The target, an HTH arsR-type domain-containing protein from Micromonosporaceae: MAGQTFLEADSVAAAALLGAIASPVRWRLLAFLADGATRCVCELQPVAAVPTGLLSYHLRVLREAGLVRATRRGTRVYYTIVADLPEQLHRALPAPGYACADPSVDEAVTR

The starting design, a 74-residue minibinder: SEEAELRPSEEDVEFFARSGFRFLEALGRKFGERSPFLRRYMAMSEADRRRLAREMGRIIARVDRARRVAAARQ

In silico complex, binder last:
Amino acid sequence: MAGQTFLEADSVAAAALLGAIASPVRWRLLAFLADGATRCVCELQPVAAVPTGLLSYHLRVLREAGLVRATRRGTRVYYTIVADLPEQLHRALPAPGYACADPSVDEAVTR
Amino acid sequence: SEEAELRPSEEDVEFFARSGFRFLEALGRKFGERSPFLRRYMAMSEADRRRLAREMGRIIARVDRARRVAAARQ
């Protein structure tokens, strides 16, 4: 019983993270922010390549998932990757060799 | 079958795998000294880092496919 409860909590957090990043638009935004720079919406718009309203939606999804932080400075809003994003990814993704692992994977062939 | 319907295209898997690799590499360069996970990741061989990114890409592509299928049913 206790083991299931612990695994269920981890699964919910992992599912929420995966759902937030499982979008080509959101993945492009995250990749652009991956260098840790703080960027305004104006810099993000050409990267997302979608209308402004849809960009706002995608940024909200990322913010509510805890992957980016928004800071308002005057009339502009700025976005930055959260500092613990690498640890969130580590917890949500399987260790190397577990995800989609096929025992027949070409380790013997890959030289 | 339902499993076949949720299977992502190879093109989607490749997109998420390549984007994922670039993403992890950028994080490693910026945060590698500050994150125990990224320190370990950057210590892996390039082949192993690419393998991890590919595995991550498959998972993400499957989740993306599942979300698109669910949206289309509404």

The site is largely nonpolar and spans target residues Leu18 to Gly36 and Ile81 to Tyr98. At the start, the binder's helix 2 lies along the target's Pro24, Trp27 and Ala34, helix 3 meets Pro86 and His90, and helix 4 reaches from Pro96 to Gly19. All structures and outcomes here are computed predictions, and none has been confirmed by experiment.

Round 1. What happens on changing the binder's Ser35 to Asp, in the loop after helix 2?

Result: Predicted affinity decreases sharply, and Ser35 stays. Serine rests against the target's Pro86 and hydrogen-bonds to Glu87, whereas the variant cannot be placed reliably. Repulsion between aspartate and Glu87 is a plausible cause.

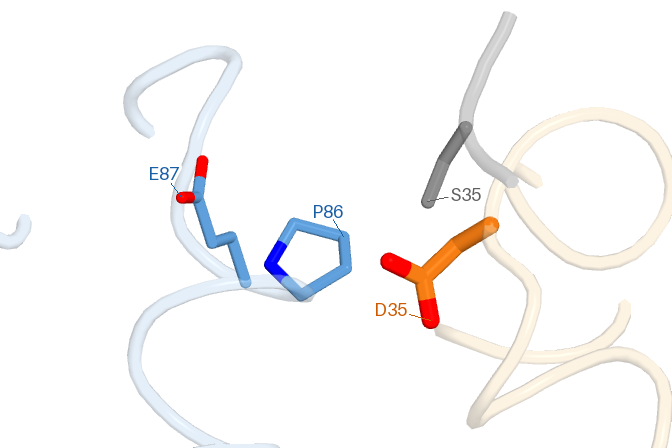
Ser35 to Asp near target Pro86 and Glu87, with the old side chain gray, the new one orange and target residues blue. These views use one predicted model apiece and draw its polar contacts as dashes; some don't hold up in repeat predictions, and the text doesn't count them.

Round 2. What does Ile59 to Met do in the binder's helix 4?

Result: Computed binding is about the same, so Ile59 remains. Methionine keeps the contacts with the target's Leu18 and Pro94 and adds Leu93, but the longer reach brings no evident benefit.

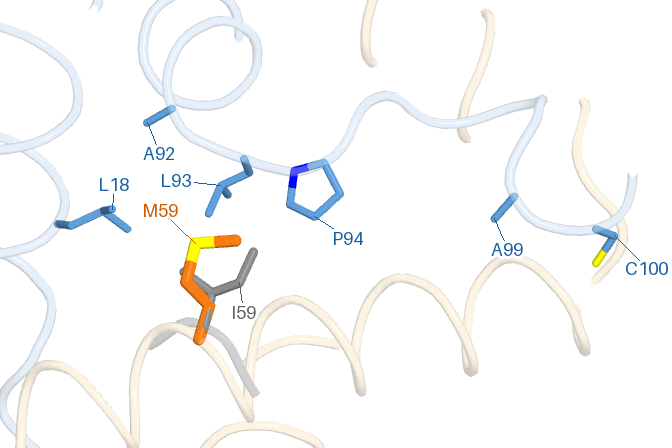
Ile59 to Met among target Leu18, Leu93 and Pro94.

Round 3. How does the binder fare with Leu52 to Val and Met56 to Glu, both in helix 4?

Result: It is expected to be a weaker binder, and the pair is dropped. Residue 52 shifts from the target's Pro96 to Ala99 and Cys100, while residue 56 keeps target Leu93 but loses Trp27. A charge in these nonpolar surroundings may be costly, though either replacement could be responsible.

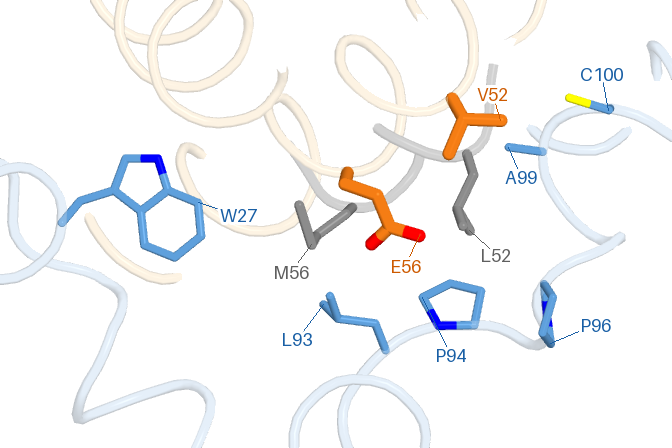
Leu52 to Val and Met56 to Glu, with target Trp27, Leu93, Pro96, Ala99 and Cys100.

Round 4. What follows from Phe16 to Tyr in the binder's helix 2?

Result: Predicted affinity increases greatly, making this the best design so far. The ring stays against the target's Ser23 and Trp27 and, although contact with Pro24 lapses, a hydrogen bond forms to the Ser23 backbone. The binder's Phe15 now touches target Trp27, and its Ser19 hydrogen-bonds to that residue. The added hydroxyl probably anchors the ring and settles this part of the helix.

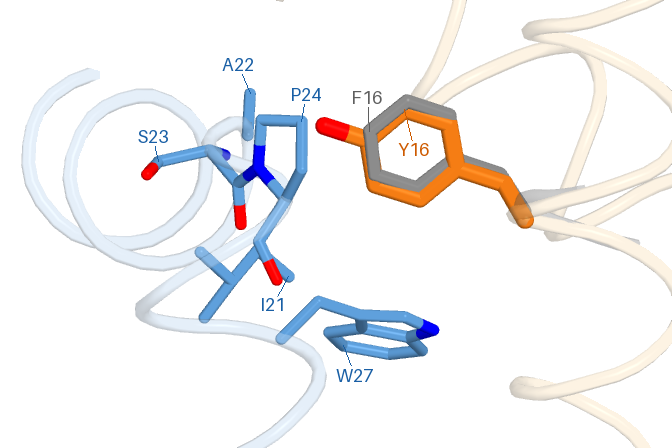
Phe16 to Tyr beside target Ser23, Pro24 and Trp27.

Round 5. What if the binder takes Pro36 to Ser in helix 3 and Ile60 to Glu in helix 4?

Result: Computed binding goes down steeply, and neither is kept. Beforehand, Pro36 only grazes the target's Glu87, while Ile60 nestles against target Ile21 and Ala22. The variant has no dependable placement. Burying a carboxylate in that nonpolar patch is a likely problem, but the loss of proline may also matter.

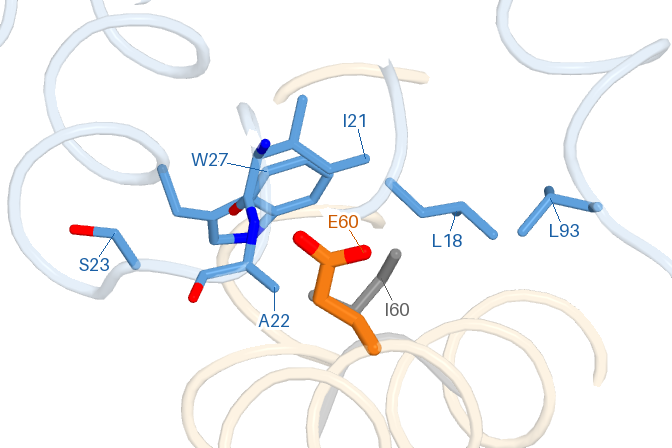
Ile60 to Glu, overlaid on the earlier design's pose, near target Ile21, Ala22 and Trp27.

Round 6. What comes of Leu52 to Tyr with Arg67 to Gln, both in the binder's helix 4?

Result: Computed binding goes up, and both carry forward. Leu52 lay against the target's Tyr98; tyrosine instead meets Pro96 and hydrogen-bonds to the Pro94 backbone. Gln67 stays against target Gly19 and adds hydrogen bonds to the backbone of Gly19 and Ala22. The binder's Phe37 and Arg40 also reach Pro96, while its Ser35 loses the bond to target Glu87. The new backbone bonds may explain the gain, but the credit cannot be divided.

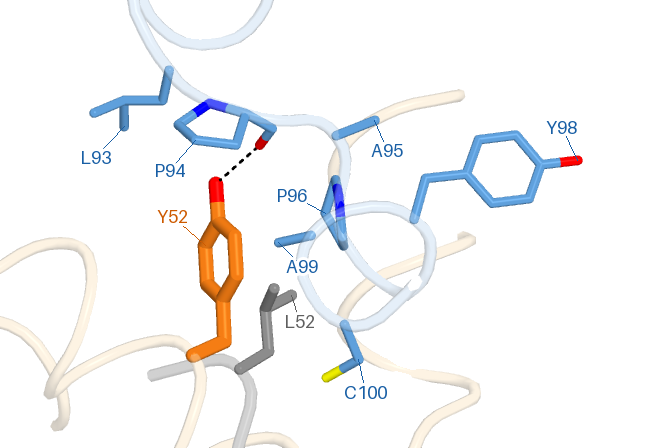
Leu52 to Tyr alongside target Pro94, Pro96 and Tyr98.

Round 7. What is the effect of Glu2 to Ala in the binder's helix 1?

Result: Predicted affinity is essentially unchanged, and Glu2 stays. Neither side chain makes lasting contact with the target, which fits a position outside the interface.

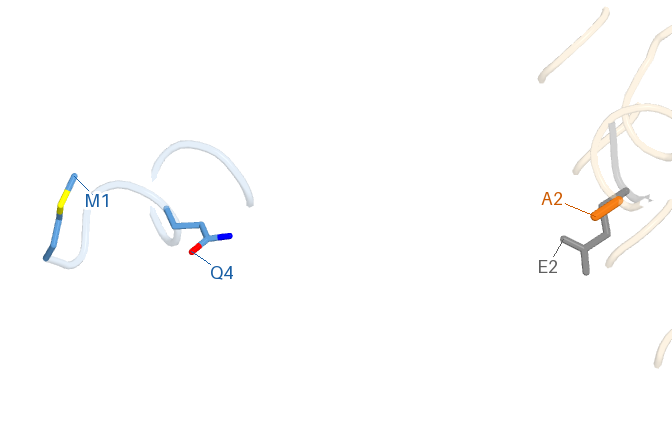
Glu2 to Ala, shown with target Met1 and Gln4.

Round 8. How does the binder respond to Ala26 to Trp in helix 2 and Arg40 to Tyr in helix 3?

Result: A much weaker binder is expected, so both are discarded. Trp26 touches the target's Asp35 as well as Ala34, and Tyr40 meets target Pro96 as arginine did. However, the binder's Phe23, Leu27 and Lys30 lose target Ala31, Ala34 and Asp35, respectively. The bulky indole may prop helix 2 away, although its effect is not isolated.

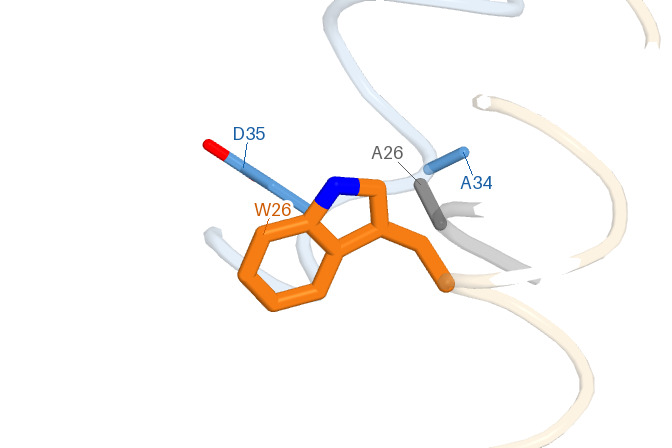
Ala26 to Trp next to target Ala34 and Asp35.

Round 9. What does Phe23 to Tyr do in the binder's helix 2?

Result: Predicted affinity decreases greatly, and Phe23 is retained. Phenylalanine sits in a pocket formed by the target's Trp27, Leu30, Ala31, Ala34, Leu85 and Leu89. Tyrosine loses Ala31 and Leu89 and gains no hydrogen bond. Unlike at binder position 16, the hydroxyl seems to find no partner to repay the cost of leaving water.

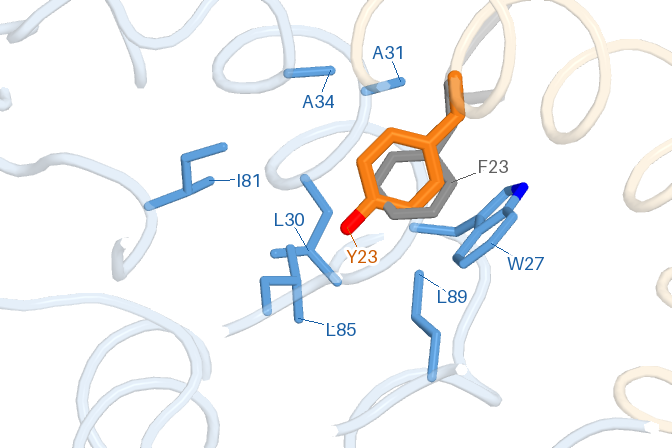
Phe23 to Tyr among target Trp27, Leu30, Ala31, Leu85 and Leu89.

Round 10. What happens with Gly20 to Ile, also in the binder's helix 2?

Result: Computed binding goes down, so Gly20 stays. Glycine only brushes the target's Trp27, and isoleucine lies directly against it. Yet the binder's Ser19 loses its hydrogen bond to Trp27, and its Phe15 and Phe23 lose target Arg28 and Ala31, respectively. The extra bulk may disturb its neighbours' fit.

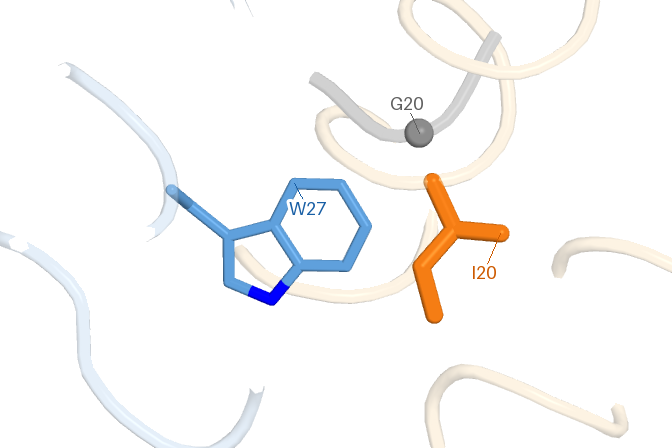
Gly20 to Ile beside target Trp27.

Round 11. How does Ile59 to Val fare in the binder's helix 4?

Result: Predicted affinity holds about level, and the replacement is not adopted. In the best design so far, Ile59 touches the target's Leu93 and Pro94; valine touches Leu18 instead. As with methionine, one nonpolar contact appears to serve as well as another.

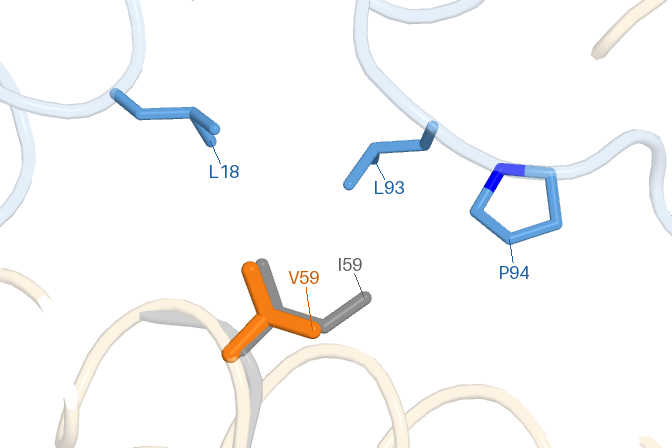
Ile59 to Val with target Leu18, Leu93 and Pro94.

Round 12. What follows from Phe23 to Arg in the binder's helix 2?

Result: The variant is expected to be a far weaker binder and is set aside. Arginine hydrogen-bonds to the backbone of the target's Trp27 and still touches Leu30 and Ala31, but gives up Ala34, Leu85 and Leu89. The bond apparently cannot offset a charge in a poorly filled hydrophobic pocket.

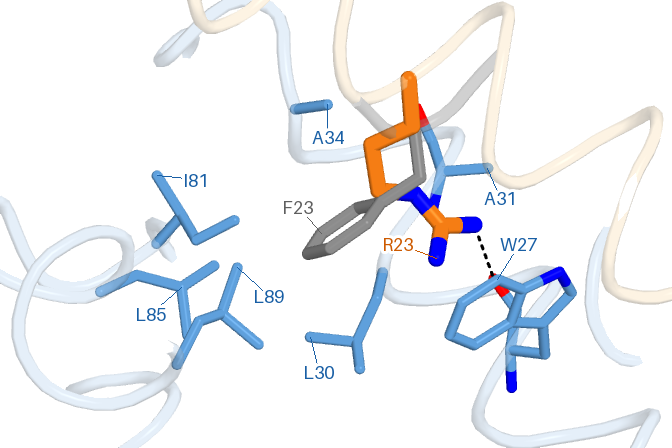
Phe23 to Arg among target Trp27, Leu30, Ala34, Leu85 and Leu89.

Round 13. What if the binder combines Phe23 to Asp in helix 2 with Val63 to Tyr in helix 4?

Result: Computed binding goes down sharply, and neither carries forward. Phe23 had filled its pocket and Val63 had met the target's Leu18 and Ala22, but the new complex is too uncertain for contacts to be read. A short, charged aspartate probably suits the pocket badly, though Tyr63 may contribute.

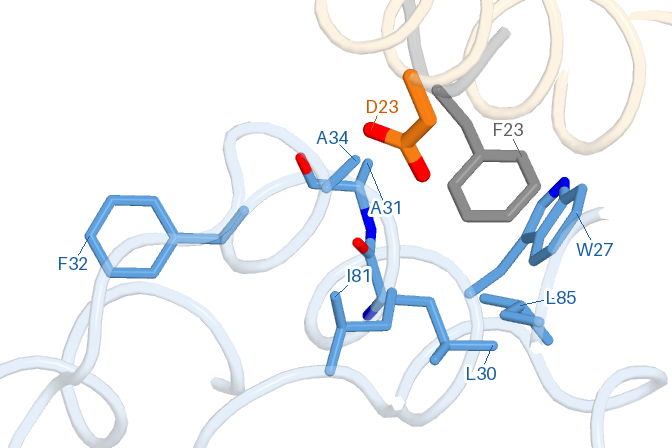
Phe23 to Asp, overlaid on the earlier design's pose, with target Trp27, Leu30 and Leu85.

Round 14. What is the effect of Ser19 to Thr in the binder's helix 2?

Result: Predicted affinity increases, and this becomes the best design so far. Serine's hydrogen bond to the target's Trp27 gives way to packing against that residue. The binder's Tyr16 also gains target Ala22, and its Ala26 gains target Asp35. Threonine's extra methyl group may provide a snugger fit against the indole.

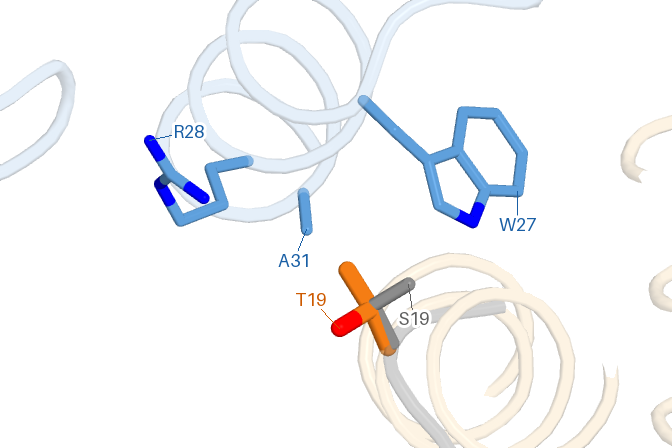
Ser19 to Thr near target Trp27, Arg28 and Ala31.

Round 15. How does the binder fare with Arg34 to Ile in helix 2 and Tyr52 to Trp in helix 4?

Result: Predicted affinity decreases, and both are dropped. Binder residue 34 has no persistent target contact in either form. Trp52 keeps tyrosine's interactions with the target's Pro94 and Pro96, spreads onto Leu93 and Ala95, and hydrogen-bonds to the Ala95 backbone. These richer contacts do not explain the decline, and neither replacement is tested alone.

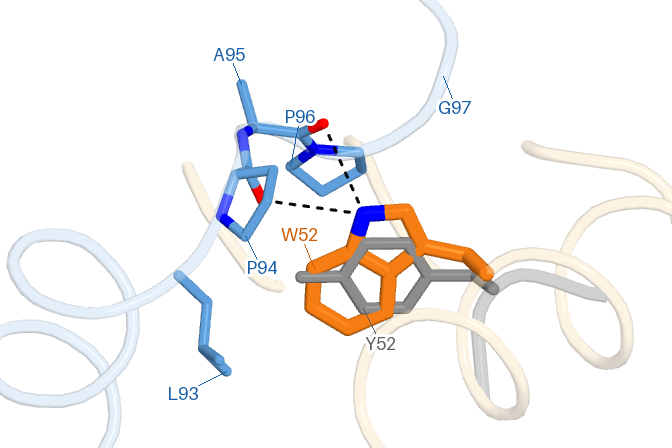
Tyr52 to Trp alongside target Leu93, Pro94, Ala95 and Pro96.

Round 16. What does Ser35 to Ala do in the loop after the binder's helix 2?

Result: Computed binding hardly moves, so Ser35 remains. Both side chains rest against the target's Pro86. The hydroxyl seems dispensable, suggesting that the trouble in round 1 comes from introducing aspartate rather than from losing serine.

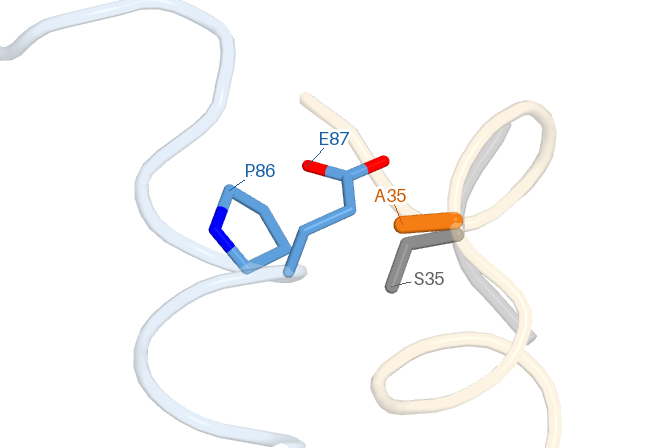
Ser35 to Ala near target Pro86 and Glu87.

The overall best design carries Phe16 to Tyr, Ser19 to Thr, Leu52 to Tyr and Arg67 to Gln. Its interface is modelled with confidence, and it is expected to be a much stronger binder than the start.

Its sequence: SEEAELRPSEEDVEFYARTGFRFLEALGRKFGERSPFLRRYMAMSEADRRRYAREMGRIIARVDRAQRVAAARQ

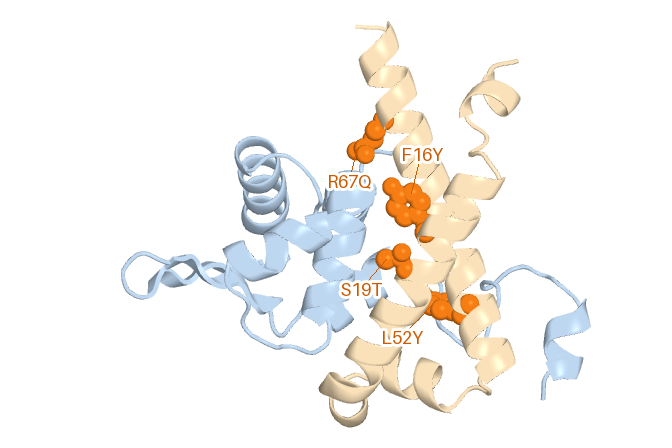
The whole final complex, with the target pale blue, the binder pale orange and side chains that differ from the start as orange spheres.

The predictions favor a binder that surrounds the target's Trp27 with closely fitting, mostly nonpolar side chains, here Phe15, Tyr16, Thr19, Phe23, Met56 and Ile60. Binder position 23 does best with phenylalanine in the hydrophobic pocket, position 16 with a tyrosine that bonds to the target's backbone, and position 19 with threonine. On helix 4, Tyr52 and Gln67 are favored as a pair, both offering neutral hydrogen bonds to the target's backbone. Position 59 accepts isoleucine, methionine or valine, and position 35 accepts serine or alanine.

The predictions disfavor a hydroxyl or charge at binder position 23, aspartate at 35 near the target's Glu87, and a bulky residue at 20. Paired replacements also caution, less conclusively, against glutamate at 56 or 60 and tryptophan at 26 or 52. An added contact or hydrogen bond is not enough to raise predicted affinity, so judge each by whether the nonpolar fit around it survives.